# Side-chain swaps in a minibinder for an Actinomyces inositol monophosphatase family protein

The target was an inositol monophosphatase family protein from Actinomyces.

Target sequence: MSAGGGSVTPEPSDGPTSSACLEELLACGVAAVRQAAAFALNPGEELRVEAKAHRNDLVTQVDRGVEERIAGHLEATGVPIHGEEAHRVEDFETYRGRAWVLDPIDGTLNYVATHRDWAISLALVDDGAPTVAVLADPVADRLYTAIRGRGAWVQP

Starting binder: MVLIRDVVAKSGRRYRVILQPFSPDFGLLLFLEDLDSNTIRAELVGDMSEEEFEKYVEEVKRR

The predicted pose of the binder on its target:
Amino acid sequence: MSAGGGSVTPEPSDGPTSSACLEELLACGVAAVRQAAAFALNPGEELRVEAKAHRNDLVTQVDRGVEERIAGHLEATGVPIHGEEAHRVEDFETYRGRAWVLDPIDGTLNYVATHRDWAISLALVDDGAPTVAVLADPVADRLYTAIRGRGAWVQP
Amino acid sequence: MVLIRDVVAKSGRRYRVILQPFSPDFGLLLFLEDLDSNTIRAELVGDMSEEEFEKYVEEVKRR
């Protein structure tokens, strides 16, 4: 329905699921991921590697540091983060609001062993439906983004 | 897990195919980047196995 000439009824301030709000949330996600990617490329100390379920299921302090940095940056959005390390949305399956879903280092084995072919993966879901995506390949200096209904982009 | 494949198609064009999972229950995002033109498109795929992803990659190779 076009917005031509109707009376102004205040729209519910339901949060940032509108196209304009999704662009703002995308910008926040991009900024968060870029600064965390910079940390992941140069963490400044020797990796401390732990195996989780088996030897190929690894985690390091960089995974945790990336998650902490992104969660800290996105805190101002008021949208909770569901990560892999320390951040969880309680009762996520029944949570009906919005959440950031984060894998701080997808491919930790590669991160540790070859230092290539790993990614930072962030998405915004709303009632379980994806609305914003940010994927960084920092070694390749590429950042992939998408907004539901709007398109996809790649940047240095 | 994120899956990334760089391919050179029969035409000689270079592509990057990316599958980004973001929730075990809510689907995956499939990106197709044309590395020669620096253009990209994405589509939401509901449930795509690694086998289905590799079939898609083989289709891209035939372009």

Every structure and every effect on binding described here was computed, not measured.

## Trial 1: I18→V, F22→Y, F31→H, E33→Q

This variant badly underperformed the starting binder in silico. Originally, binder I18, F31 and E33 all touched target Y144, E33 formed a salt bridge with target R142, and F22 lay against target A123 and P130. Glutamine cannot keep that bridge, and histidine is more polar than phenylalanine, but no reliable complex emerged to show what mattered.

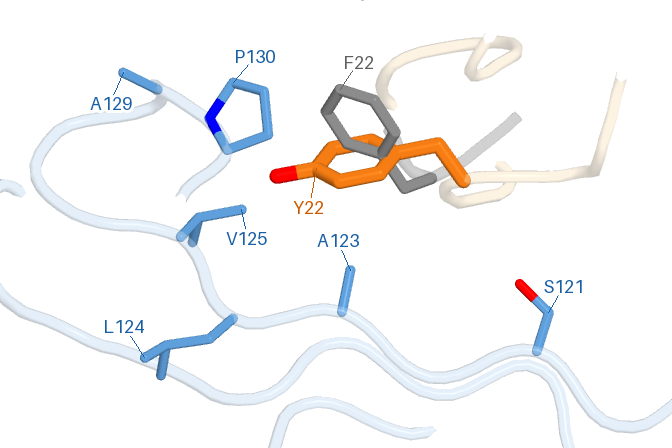
F22→Y near target A123, V125 and P130, with the old side chain gray, the new one orange and target residues blue. Only one of the repeated predictions is pictured each time, with dashes for its possible hydrogen bonds; the text goes by what most predictions agree on, which may be fewer bonds.

## Trial 2: I40→V, L44→P

The model rated this variant more likely to bind, making it the best design so far. In the binder's fourth strand, the smaller V40 kept target A152, W153 and V154 but let go of Y144, while P44 lacked leucine's steady contact with target P130. Binder N38 gained a hydrogen bond to target R142, which may have outweighed the lost packing.

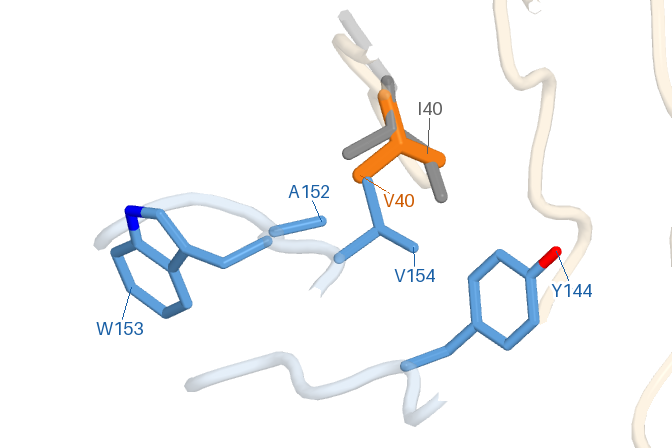
I40→V beside target Y144, A152, W153 and V154.

## Trial 3: F26→K, E33→Y, V40→K

These swaps made binding much less likely, by the model. The binder shifted, K26 lost phenylalanine's packing against target F92, V125 and G128, and Y33 lost all of glutamate's contacts, including the salt bridge. Binder K40 retained only target V154. Charged lysines probably suited these largely nonpolar patches poorly.

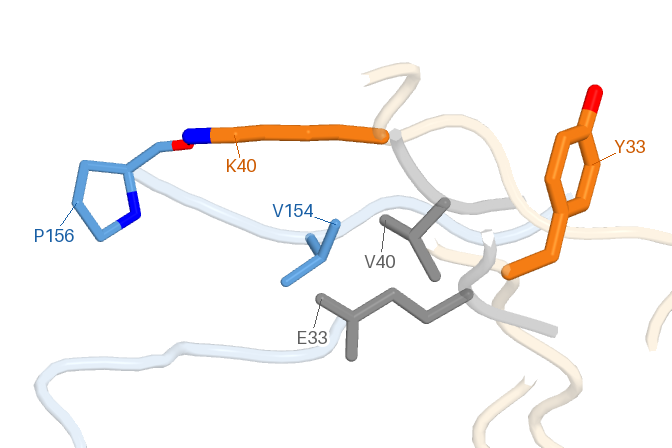
V40→K and E33→Y with target V154 and P156, the old binder overlaid on the new pose.

## Trial 4: R16→Y, Q20→H

In silico, this pair fell far short of the best design so far. On the binder's second strand, R16 had bridged to target D137 and hydrogen-bonded to Y144, while Q20 had hydrogen-bonded to target S121. Rigid rings may not reach those partners as flexible side chains do, although the predicted placement was too uncertain to tell.

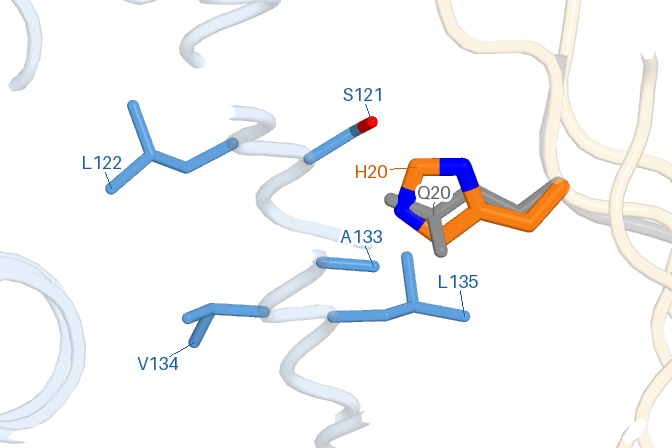
Q20→H near target S121, L122 and L135.

## Trial 5: F22→Y, F26→Y, G27→S, L29→F

Together these outperformed the best design so far in silico and were carried forward. In the binder's third strand, L29 had only grazed the target, whereas F29 spread across target P130, T131, V132, A133 and A146. A broad ring plausibly suits such small side chains.

Binder Y22 moved to target H82, F92 and V101, hydrogen-bonding to H82. Binder Y26 traded packing for a hydrogen bond to the backbone of target G128, and S27 brushed target P130. No swap could be credited alone, but the tyrosine at 22, also present in trial 1, was evidently tolerable in this company.

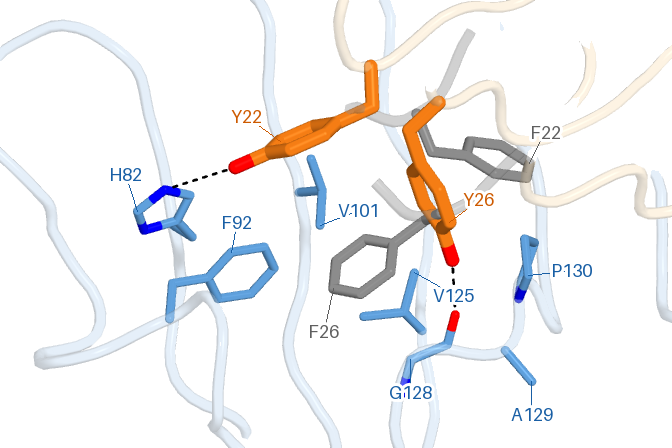
F22→Y and F26→Y among target H82, F92, V101 and G128.

## Trial 6: V2→M, I18→H, S27→Y, P44→K

Predicted binding became far less likely. Binder M2 lost valine's backbone hydrogen bond to target D106 and its packing on L135, H18 moved from target Y144 to L135, and Y27 found no steady partner. Binder P44 had come to rest against target P130 and R148, so lysine there brought two positive charges together, probably at a cost.

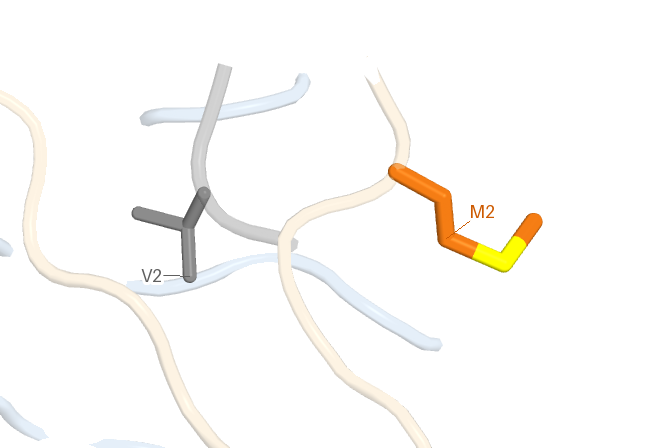
V2→M, with the old binder overlaid on the new pose and no target residue near enough to draw.

## Trial 7: F29→I, E33→A, R41→A, G46→P

The result was a large underperformance in silico. Binder I29 kept only target P130 from the ring's broad footprint, and A33 gave up the salt bridge and hydrogen bond, merely brushing target Y144. Binder positions 41 and 46 had little contact before or after, making the first two swaps the likelier causes.

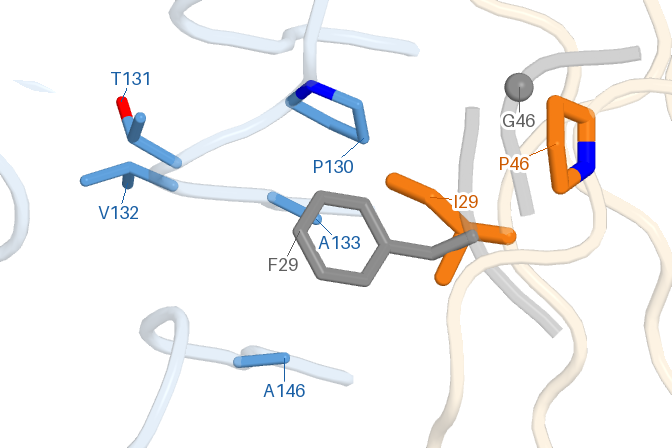
F29→I and G46→P near target P130, V132, A133 and A146.

## Trial 8: V2→S, Q20→E, L28→I, F29→W

By the model, this variant was much less likely to bind. Yet binder W29 extended to target I147 and R148 and hydrogen-bonded to the V132 backbone, I28 added target V101 and V125, and E20 still bonded to target S121. Binder S2 exchanged packing for another hydrogen bond to target D106. Binder Y22 lost target H82 and Y26 lost its hydrogen bond, but the contacts did not clearly explain so large a drop.

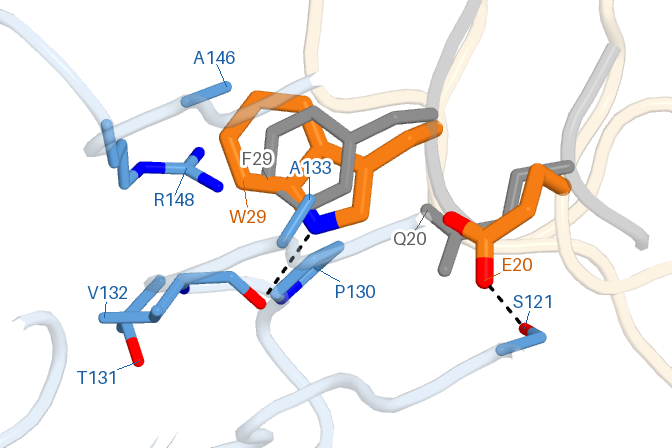
F29→W and Q20→E with target S121, V132, A146 and R148.

## Trial 9: F29→I, E33→R

This pair underperformed severely in silico. No dependable pose was found. Isoleucine removed the binder's broad ring at 29, and arginine replaced the acidic partner of target R142 with a like charge that would be expected to repel it.

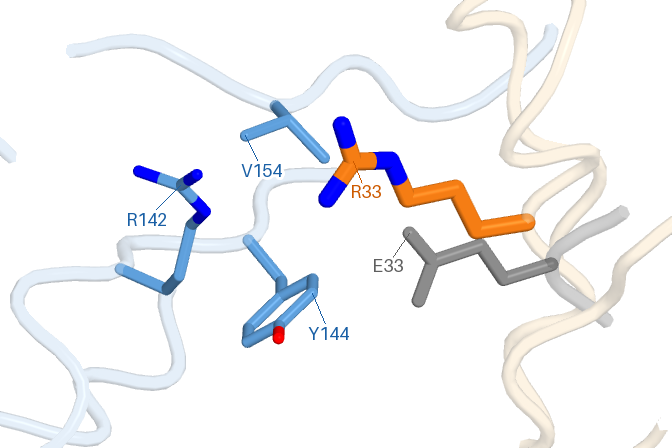
E33→R beside target R142, Y144 and V154.

## Trial 10: F29→Y, E33→P

The model judged binding far less likely. Binder Y29 hydrogen-bonded to the backbone of target R148 but left P130, T131 and V132. Binder P33 still touched target Y144, without glutamate's polar bonds. Proline also lacks a backbone NH and may have disturbed the third strand.

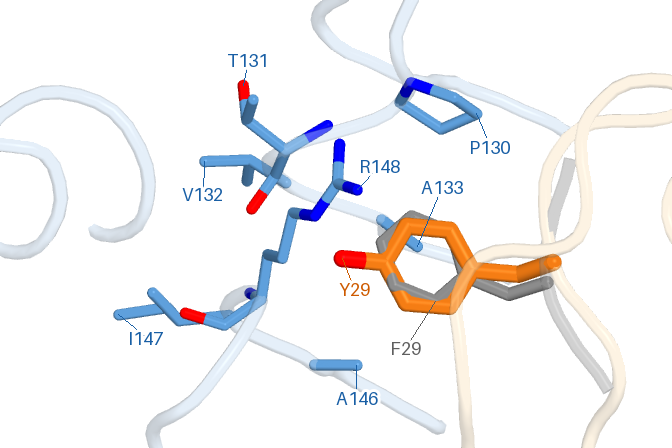
F29→Y near target P130, A133, A146 and R148.

## Trial 11: R41→F, G46→W

These swaps underperformed in silico, though less sharply than the earlier setbacks. Binder F41, like arginine, only skimmed target A152. In a binder loop, W46 gained packing against target G128, A129 and P130, while binder Y26 lost its hydrogen bond to G128. The bulky ring may have crowded that spot.

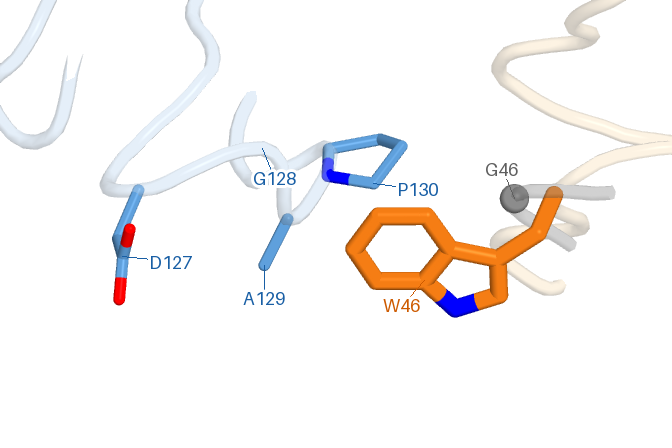
G46→W beside target G128, A129 and P130.

## Trial 12: R16→L, I18→S, A42→M

Binding was predicted to be much less likely. Binder R16 had hydrogen-bonded to target Y144, which leucine's side chain cannot do, and serine offered less packing surface than I18 against the same ring. Methionine added bulk where binder A42 had grazed target A146 and A152. Without a trustworthy pose, these remained only possible causes.

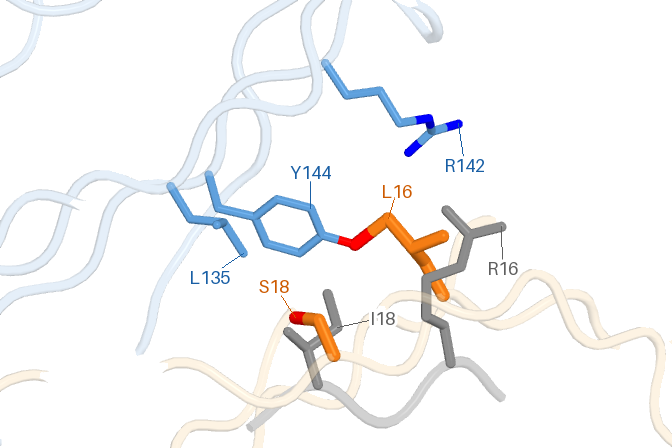
R16→L and I18→S near target L135, R142 and Y144.

## Trial 13: I18→V, F29→Y, V40→A, P44→I

This combination fell well below the best design so far in silico. Binder V18 and I44 kept their predecessors' partners, while A40 lost target A152. As in trial 10, binder Y29 bonded to the target R148 backbone and abandoned P130 through V132, suggesting that its hydroxyl drew the ring away from a better seat.

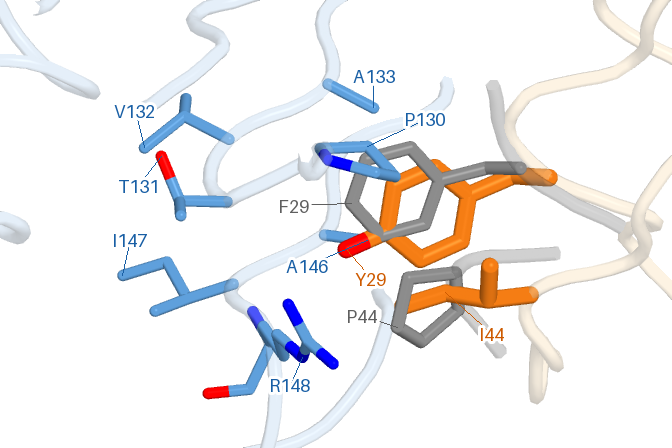
F29→Y and P44→I with target P130, A133, A146 and R148.

## Trial 14: L28→V, F31→L, E33→D

Shortening these third-strand side chains left the binder far less likely to bind, by the model. Binder V28 lost target A123 and P130, and L31 kept target Y144 but lost A133 and A146. Binder D33 preserved the salt bridge and hydrogen bond, so lost nonpolar packing seemed the likelier problem.

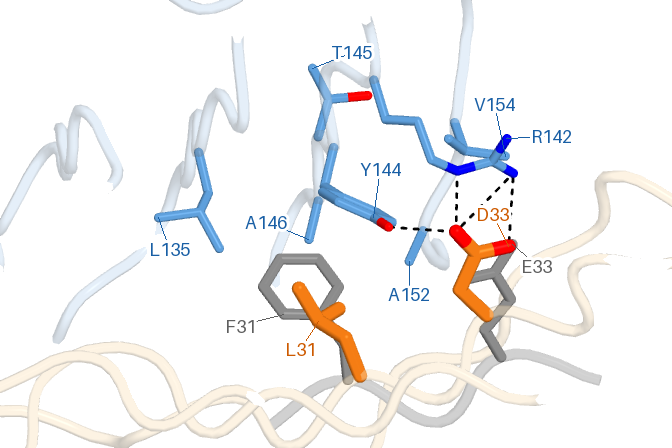
F31→L and E33→D near target R142, Y144 and A146.

## Trial 15: V8→E, P21→Q, Y26→L

This variant outperformed the best design so far in silico and replaced it. Binder L26 exchanged tyrosine's hydrogen bond for nonpolar packing against target F92. Neither E8 nor Q21 held a steady target contact, although removing proline may have relaxed the second strand. Binder Y22 left target F92 for E84 and a hydrogen bond to the G83 backbone, and binder M1 gained a backbone bond to target D106. The gain could not be assigned to one swap.

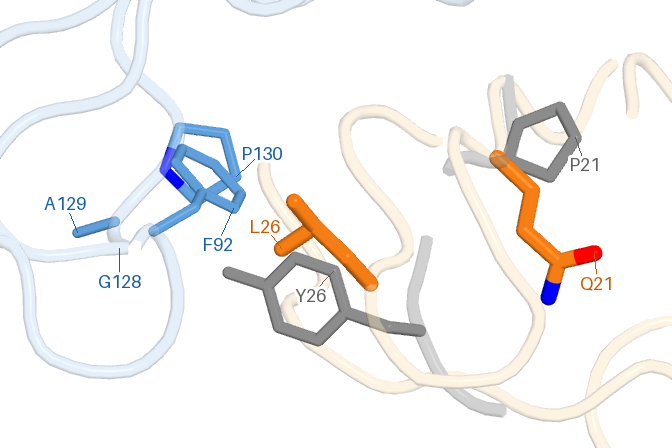
Y26→L and P21→Q with target F92, G128 and P130.

## Trial 16: Q20→K, Y22→I, V40→P

A steep underperformance followed in silico. Binder I22 kept only target V101, losing tyrosine's contacts with H82, G83, E84 and L102. Binder K20 still bonded to target S121 but not the L122 backbone, and P40 kept valine's partners. Losing tyrosine's reach and hydroxyl probably contributed.

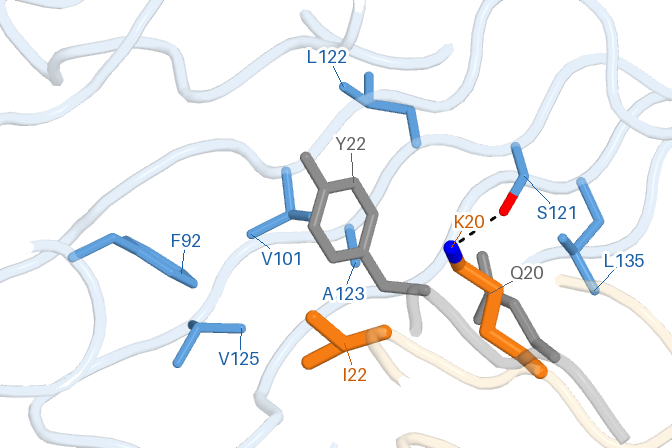
Q20→K and Y22→I among target F92, V101, S121 and L122.

## Trial 17: N38→V, A42→W

The model found this pair much less likely to bind. Nonpolar V38 could not keep the binder's hydrogen bond from asparagine to target R142. Binder W42 packed against target G151 and A152, but nearby binder P44 lost target P130, perhaps because tryptophan wedged the surfaces apart.

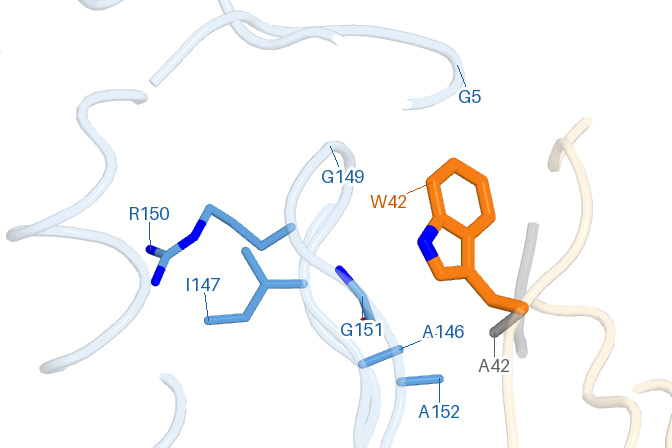
A42→W near target A146, G151 and A152.

## Trial 18: I18→F, F29→S, N38→M

These swaps underperformed by a wide margin in silico. Binder F18 added target L135 to Y144, but S29 barely reached the patch that phenylalanine had covered, and M38 lost the hydrogen bond to target R142. Those losses apparently outweighed the extra packing.

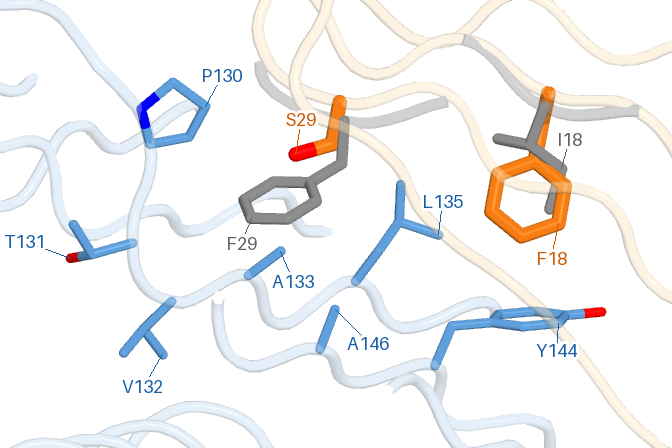
F29→S and I18→F with target P130, A133, L135 and Y144.

## The overall best design

The design from trial 15, which also carried the swaps of trials 2 and 5, was the overall best. It far outperformed the starting binder in silico, with a confidently predicted interface.

Final binder: MVLIRDVEAKSGRRYRVILQQYSPDLSLFLFLEDLDSNTVRAEPVGDMSEEEFEKYVEEVKRR

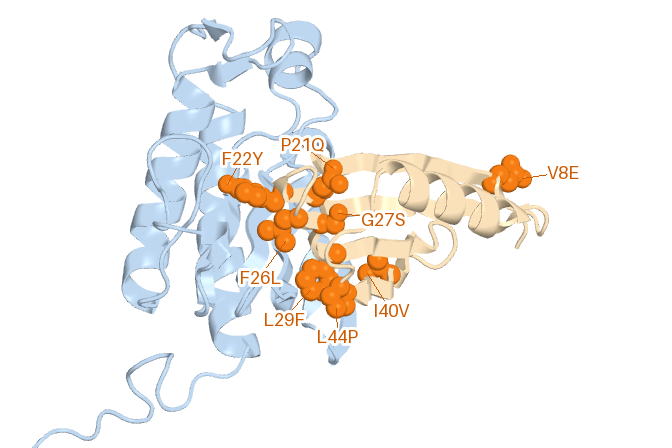
The final complex, with the target pale blue, the binder pale orange and side chains that differ from the start as orange spheres.

## What this target wants from a binder

Because swaps always came in groups, each preference is an inference. The predictions favored a nonpolar core, with phenylalanine at binder 29 across target P130 through A133, another at 31 against target Y144 and A146, and leucine at 28 on target A123 and P130. Around it they favored compact nonpolar binder residues: V2 on target L135, I18 on Y144, L26 on F92, V40 on A152 through V154, and P44 on P130.

For polar contacts, they favored binder E33 and N38 facing target R142, R16 bonding to target Y144, Q20 to target S121, and Y22 reaching target H82 through E84. Backbone bonds from binder M1 and V2 held target D106.

The predictions disfavored variants that shrank the core side chains, replaced F29 even with another aromatic, changed E33, put positive charge near target R142 at binder 33 or near R148 at 44, or placed tryptophan at 42 or 46. Added contacts alone did not reliably improve predicted binding.